A binder for this site on the ribonuclease P protein component has to cover a greasy patch of helix hemmed in by long, charged side chains, and burying a charge without a partner is costly. Every structure and binding outcome here came from computational prediction, not from measurement.

Target sequence: MRVRSGKHFERAYRQGSRARAEQLLVVAMENGLGTTRLGLSVGKRIWKHAHRRNRVRRVFREAFRLTYQDLPEGVDLILIPASSQLEPDLEQVKRELVMLAHKAHQRLLQKQAESEDPA

Starting nanobody, numbered sequentially along the chain: QVKLQESGGGLVQPGESLTLSCAVSVRTSSLDMMGWYRQAPGKQREMVASILNSGLTAYLDSVKGRFTVSRDNTKNTVKLQMNSLKPEDTAIYYCNADREIRGEEEHYWGQGTQVTVSS

Co-folded model of the target and the binder:
Amino acid sequence: MRVRSGKHFERAYRQGSRARAEQLLVVAMENGLGTTRLGLSVGKRIWKHAHRRNRVRRVFREAFRLTYQDLPEGVDLILIPASSQLEPDLEQVKRELVMLAHKAHQRLLQKQAESEDPA
Amino acid sequence: QVKLQESGGGLVQPGESLTLSCAVSVRTSSLDMMGWYRQAPGKQREMVASILNSGLTAYLDSVKGRFTVSRDNTKNTVKLQMNSLKPEDTAIYYCNADREIRGEEEHYWGQGTQVTVSS
């Protein structure tokens, strides 16, 4: 499974805005593109059991695919499990993803508007 | 000291309707996401319907087209209209809300109201 570069994830974590629910944490950053892109943060350091790690990644990717048209446009979305013990439920992840992506994007736009407001 | 108080639960026959209401002790315009979760015996709590301050909604697939969530920031309430109820909708329904204070998510829950759809 291809993951995006670590420097891109680091920038999104620092500059992006986030929102969290029961199964999912979403970090959003505008990407300047006409498409929305997926990043997954389910690393071996925290997720030591490969089968659990792979299941979480599979459910998150499927949720993204199934909800793509409902997501904010032009953002990079980094999906992070809300806990290291998550047993993901696809339907709940789909609902959380849509709502959290919009909530994080709204927070991002508000944060940018505040930082661009001249004194 | 955000308090959420649910009302409107009860026992109904399949195909009937109920309206759940949640009164909130603070201005709901200060809350990001509001909505409804449910928990049936022996199952995990699941998000049923959510609504952002912007009016954006998300629904559990099995309730789409039957349930409608709405929020009224002038009355500080969130409601769940439940139509065409099925025995599988039997659960305790919880009102939920959140907001971010100083970079931290705060989540608030009601005590729950029972909805029982006879089989």

The binder's Met33, Leu52 and Leu56 began against target Met99, while its Asp32, Asp98 and Glu105 paired with target Lys103 or Arg107. Each mutant carried two swaps in the incumbent, the best binder so far.

## Mutant 1

For predicted binding, isoleucine 51 to leucine with aspartate 98 to phenylalanine was highly detrimental. No reliable pose emerged. Ile51 had only grazed target Met99, but Asp98 had formed a salt bridge with target Lys103, which phenylalanine cannot replace.

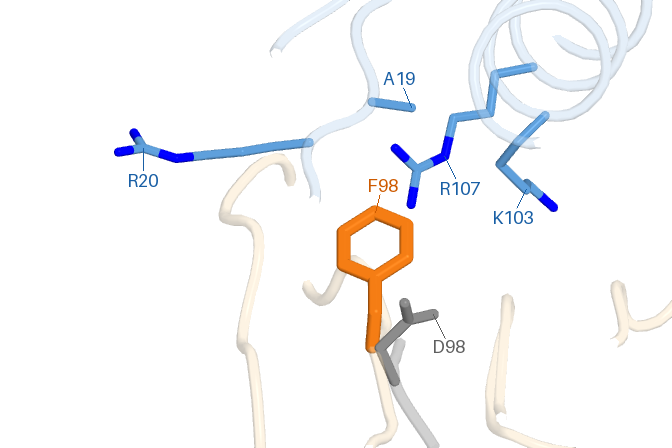
Aspartate 98 to phenylalanine near target Lys103 and Arg107, with the old side chain gray, the new orange and target residues blue. Here and below, any dashes link polar atoms that lie close in one sampled model; the text follows the consensus of the predictions, so the two can differ.

## Mutant 2

Leucine 56 to asparagine with tyrosine 59 to phenylalanine was a large predicted step backward. The complex could not be placed confidently. Leu56 had covered target Met99 and His102, a job probably ill suited to a polar amide; Tyr59 had merely brushed target Arg95.

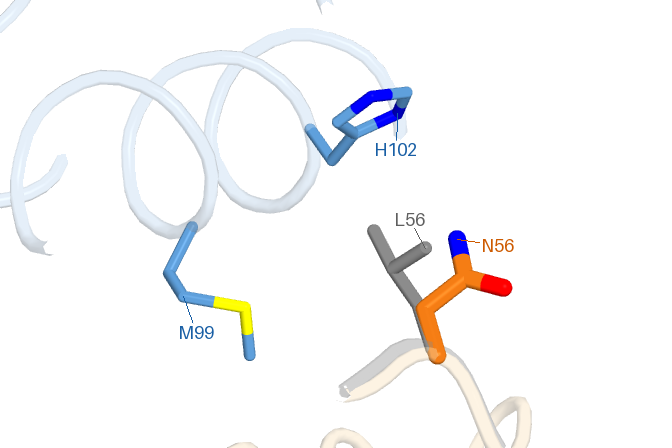
Leucine 56 to asparagine, overlaid on the earlier pose, near target Met99 and His102.

## Mutant 3

With tyrosine 59 to threonine and aspartate 98 to leucine, the mutant was predicted to bind far more weakly. Its pose was uncertain. A second hydrophobic replacement for Asp98 suggested that target Lys103 needed its charged partner, though the peripheral swap at 59 may have contributed.

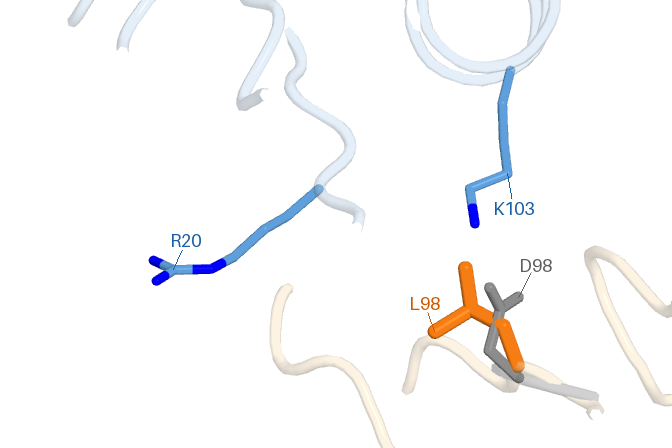
Aspartate 98 to leucine, overlaid on the earlier pose, near target Arg20 and Lys103.

## Mutant 4

Alanine 58 to arginine with glutamate 105 to glutamine was very harmful to modelled binding. No dependable pose resulted. Arginine brought bulk and charge to where Ala58 had touched target Met99, and glutamine removed the charge that had engaged target Lys103 and Arg107. Either could have been responsible.

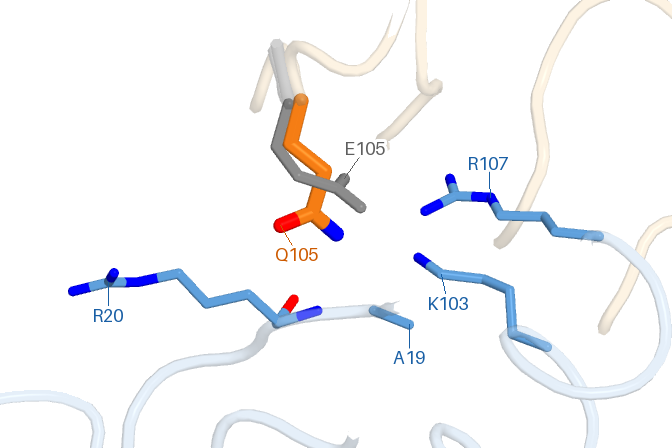
Glutamate 105 to glutamine, overlaid on the earlier pose, near target Lys103 and Arg107.

## Mutant 5

Tyrosine 59 to isoleucine with glutamate 105 to tryptophan fell far behind the incumbent in predicted binding. The pose was again unresolved. Tyr59 had offered little contact, so losing Glu105's salt bridges to target Lys103 and Arg107 seemed the likelier cause.

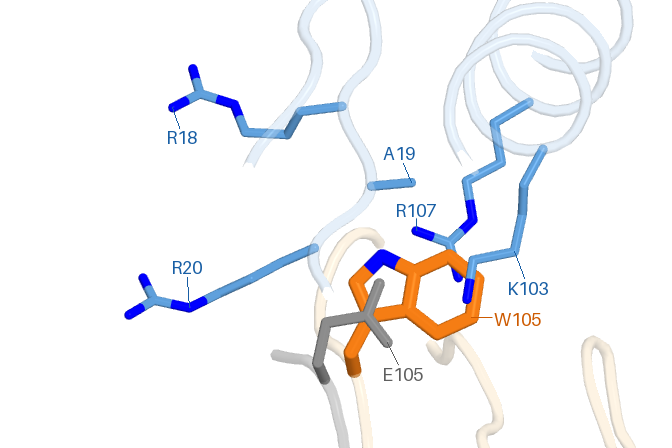
Glutamate 105 to tryptophan, overlaid on the earlier pose, near target Arg20, Lys103 and Arg107.

## Mutant 6

Serine 54 to threonine with alanine 58 to valine gave a mutant expected to bind more strongly, and it became the incumbent. Thr54 rested against target Gln106, where serine had made no lasting contact. Val58 extended alanine's contact with target Met99 to Arg95 and Val98. Both small additions of carbon plausibly filled spare room.

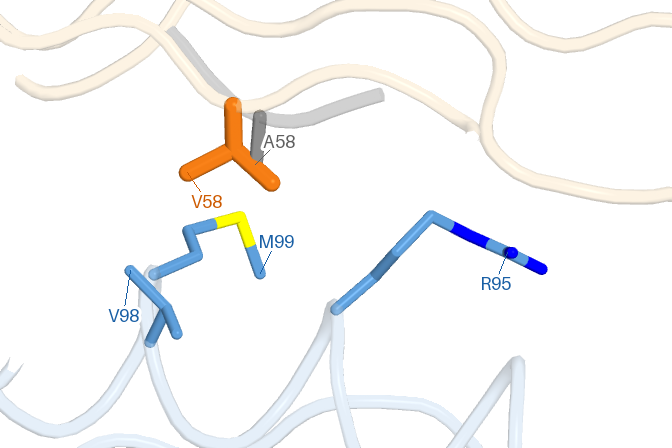
Alanine 58 to valine beside target Arg95, Val98 and Met99.

## Mutant 7

As for predicted binding, leucine 56 to tryptophan with glutamate 105 to proline was severely detrimental. There was no trustworthy pose. Tryptophan may have crowded target His102, where leucine had lain, while proline removed the acid serving target Lys103 and Arg107 and could have distorted CDR3.

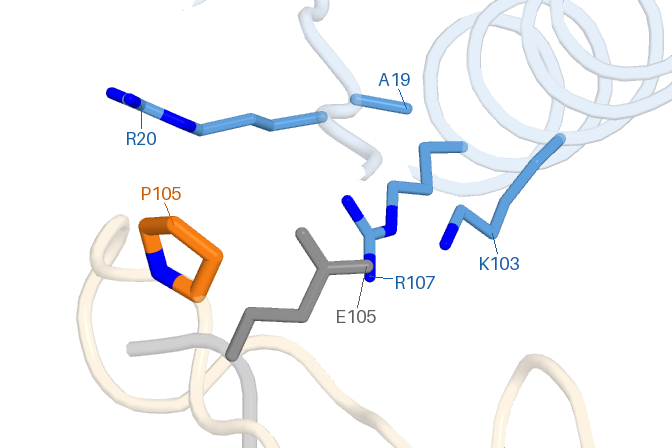
Glutamate 105 to proline near target Lys103 and Arg107.

## Mutant 8

Leucine 31 to methionine with aspartate 32 to glutamate was a predicted improvement, and both were carried forward. Neither residue at 31 held steady contact with the target. Glu32 kept the salt bridge to target Arg107 and, one carbon longer, also leaned against Lys103 and Arg107, which may explain the gain. Hydrogen bonds appeared from binder Asn53 to target Gln106 and from the binder's Met47 backbone to target Gln92.

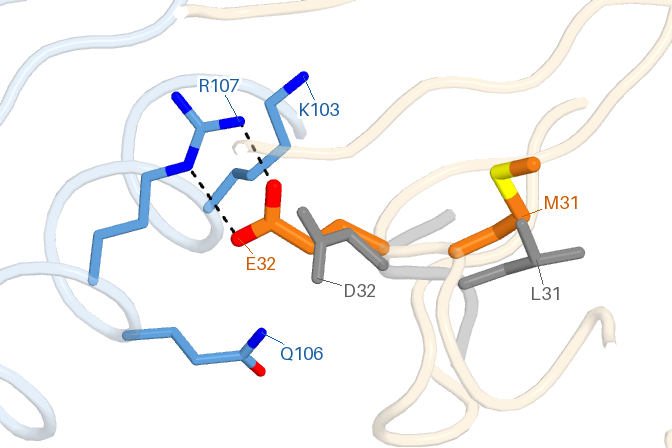
Aspartate 32 to glutamate and leucine 31 to methionine, with target Lys103, Gln106 and Arg107.

## Mutant 9

With serine 50 to tyrosine and valine 58 to threonine, computed binding was far weaker. Tyr50 still touched target Met99, but the more polar Thr58 kept only Met99, losing Arg95 and Val98. Both recently gained hydrogen bonds vanished, perhaps because the large tyrosine shifted the binder.

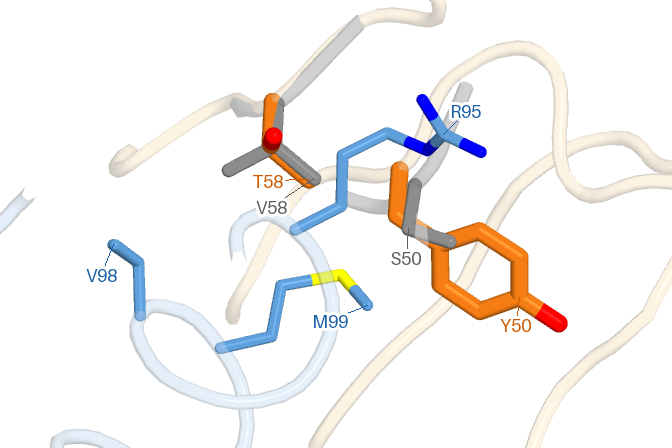
Valine 58 to threonine and serine 50 to tyrosine near target Arg95, Val98 and Met99.

## Mutant 10

Asparagine 53 to histidine with glutamate 105 to aspartate benefited predicted binding, making a new incumbent. His53 gave up the hydrogen bond to target Gln106 and only skimmed it. Asp105 kept the salt bridges to target Lys103 and Arg107 and hydrogen-bonded to the backbone of target Arg20, as binder His107 now did too. The shorter acid may have seated CDR3 better.

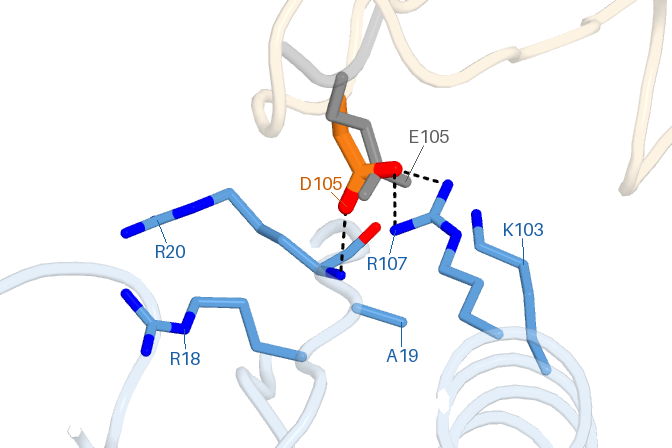
Glutamate 105 to aspartate among target Arg20, Lys103 and Arg107.

## Mutant 11

Arginine 99 to aspartate with glutamate 100 to tyrosine was a major setback in modelled binding. Asp99 lost arginine's faint contact with target Arg107; Tyr100 still lay against Arg107 but without the salt bridge, a likely cost. Binder Met47, Leu56 and Asp105 each lost a contact too.

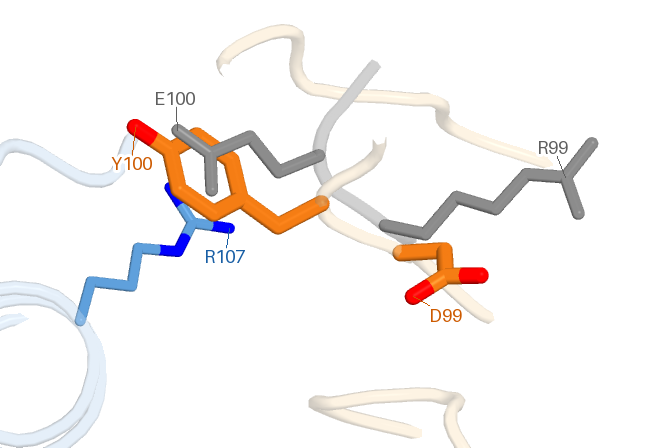
Glutamate 100 to tyrosine and arginine 99 to aspartate near target Arg107.

## Mutant 12

The mutant with serine 50 to aspartate and tyrosine 59 to isoleucine was expected to bind much more weakly. Position 59 stayed marginal, but Asp50 nearly lost serine's contact with target Met99, probably because a charge suits that nonpolar surface poorly. Other losses included binder Asp105's salt bridge to target Lys103.

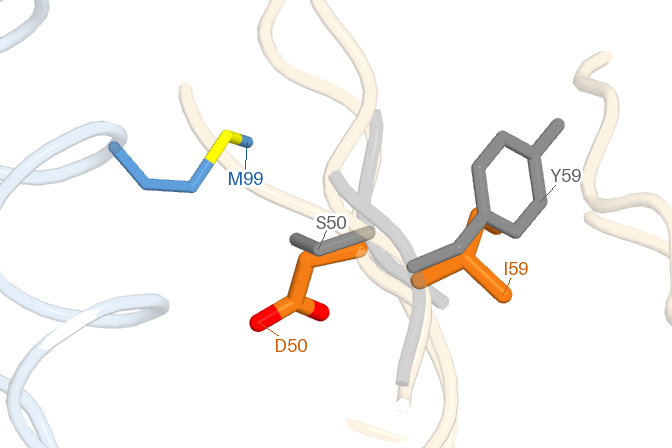
Serine 50 to aspartate and tyrosine 59 to isoleucine, with target Met99.

## Mutant 13

Leucine 52 to phenylalanine with valine 58 to glutamine badly hurt predicted binding. No convincing pose was found. Leu52 had nestled among target Met99, His102 and Lys103, where a ring may not fit, and glutamine put a longer, polar group in place of Val58's nonpolar contacts.

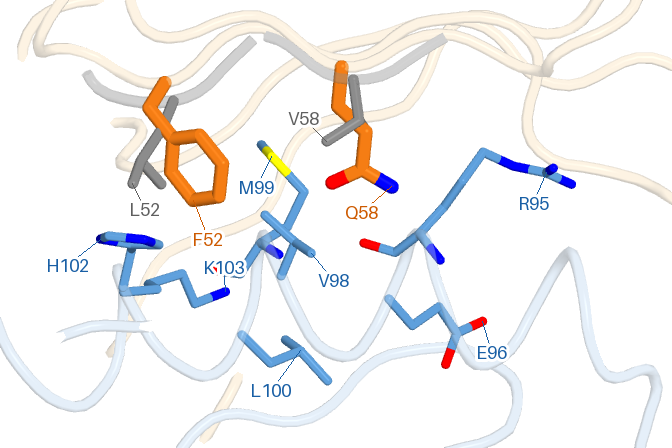
Leucine 52 to phenylalanine and valine 58 to glutamine, overlaid on the earlier pose, near target Val98, Met99 and His102.

## Mutant 14

Valine 58 to isoleucine with tyrosine 59 to arginine was a step backward in computed binding. Ile58 held target Arg95 and Met99 but lost Val98, hinting that shape mattered as well as greasiness. Arg59, like tyrosine, scarcely reached target Arg95, though it brought a like charge nearby.

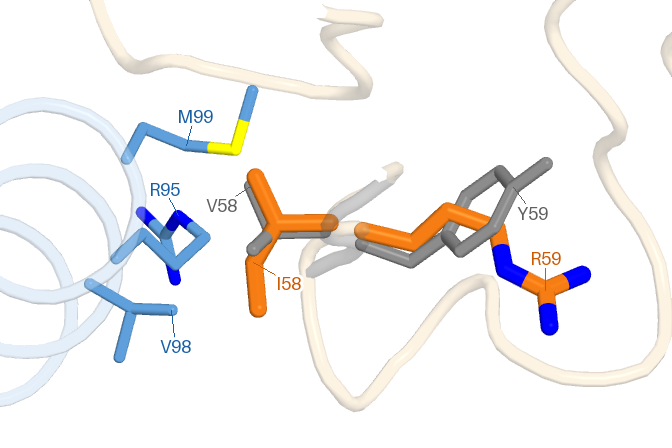
Valine 58 to isoleucine and tyrosine 59 to arginine near target Arg95, Val98 and Met99.

## Mutant 15

With serine 50 to threonine and leucine 56 to serine, predicted binding was far weaker. The pose could not be established. Serine probably left target Met99 and His102 without Leu56's cover, and threonine may have crowded Ser50's spot against Met99.

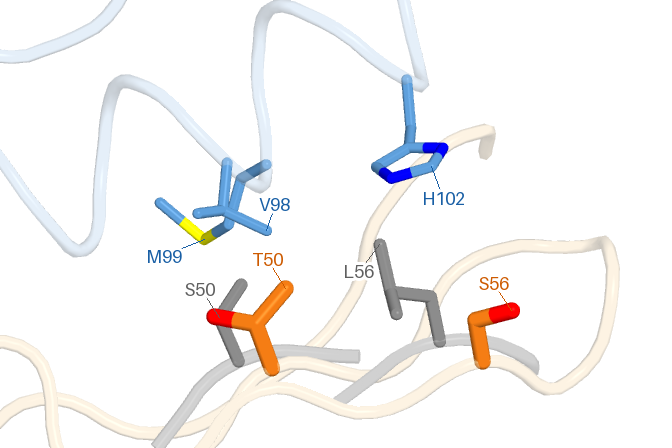
Leucine 56 to serine and serine 50 to threonine, overlaid on the earlier pose, near target Met99 and His102.

## Mutant 16

Glutamate 32 to aspartate with valine 58 to methionine was strongly detrimental to expected binding. No firm pose remained. Earlier designs had tolerated Asp32 opposite target Arg107, so suspicion fell mainly on methionine, perhaps too long for valine's niche by target Val98.

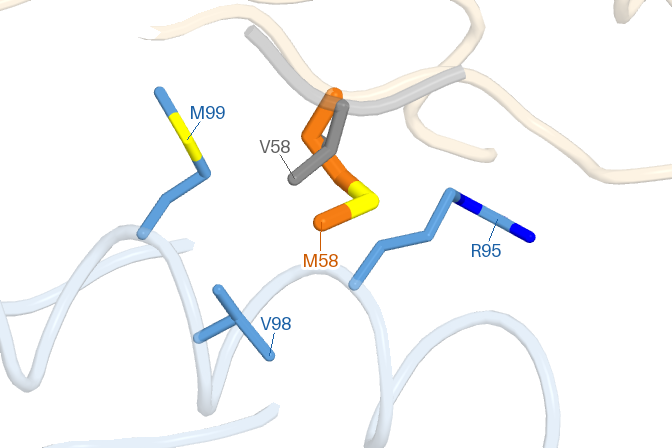
Valine 58 to methionine near target Arg95, Val98 and Met99.

## Mutant 17

Tyrosine 59 to leucine with aspartate 105 to threonine trailed the incumbent badly in predicted binding. Position 59 remained marginal. Thr105 lost both salt bridges and the hydrogen bond to target Arg20, only brushing Arg107, which again pointed to the missing acid. Binder Ser50 and Leu56 also left target Met99, and Tyr37 left target Glu22.

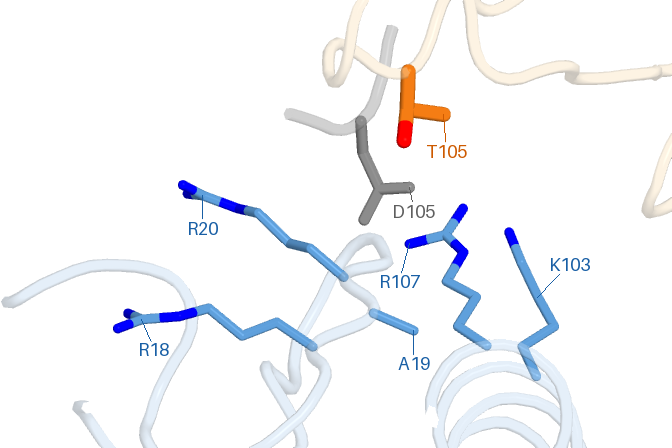
Aspartate 105 to threonine near target Arg20, Lys103 and Arg107.

## What this target wants

The best design was mutant 10, predicted to bind far better than the start. It carried Met31, Glu32, His53, Thr54, Val58 and Asp105.

Final sequence: QVKLQESGGGLVQPGESLTLSCAVSVRTSSMEMMGWYRQAPGKQREMVASILHTGLTVYLDSVKGRFTVSRDNTKNTVKLQMNSLKPEDTAIYYCNADREIRGEDEHYWGQGTQVTVSS

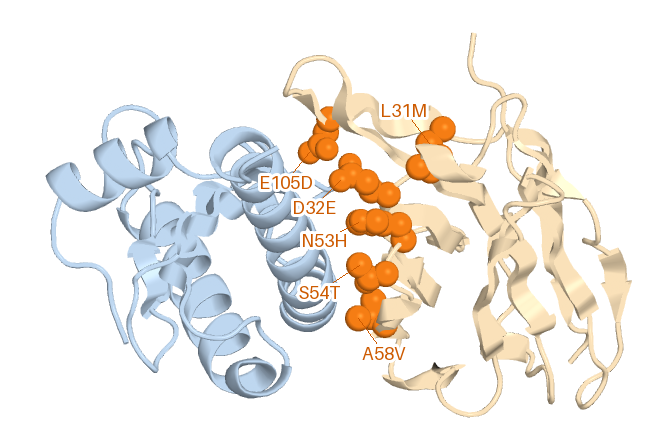
The final complex, with the target pale blue, the binder pale orange and side chains that differ from the start as orange spheres.

The predictions favored a snug nonpolar cover around target Met99: binder Met33, leucines at 52 and 56, valine at 58 and a small serine at 50, with Thr54 against target Gln106. For target Lys103 and Arg107 they favored acids, namely Glu32, Asp98, Glu100 and Asp105, the last also reaching the target's Arg20 backbone. The framework added contacts that were never varied: Met47 and Leu60 at target Arg95, and Tyr37, Arg45 and Trp109 at target Glu22.

The predictions argued against neutralizing the CDR3 acids, adding bulk or polarity at 50, 52, 56 or 58, and replacing Tyr59 despite its slight contact. Because swaps always came in pairs, each preference remained an inference.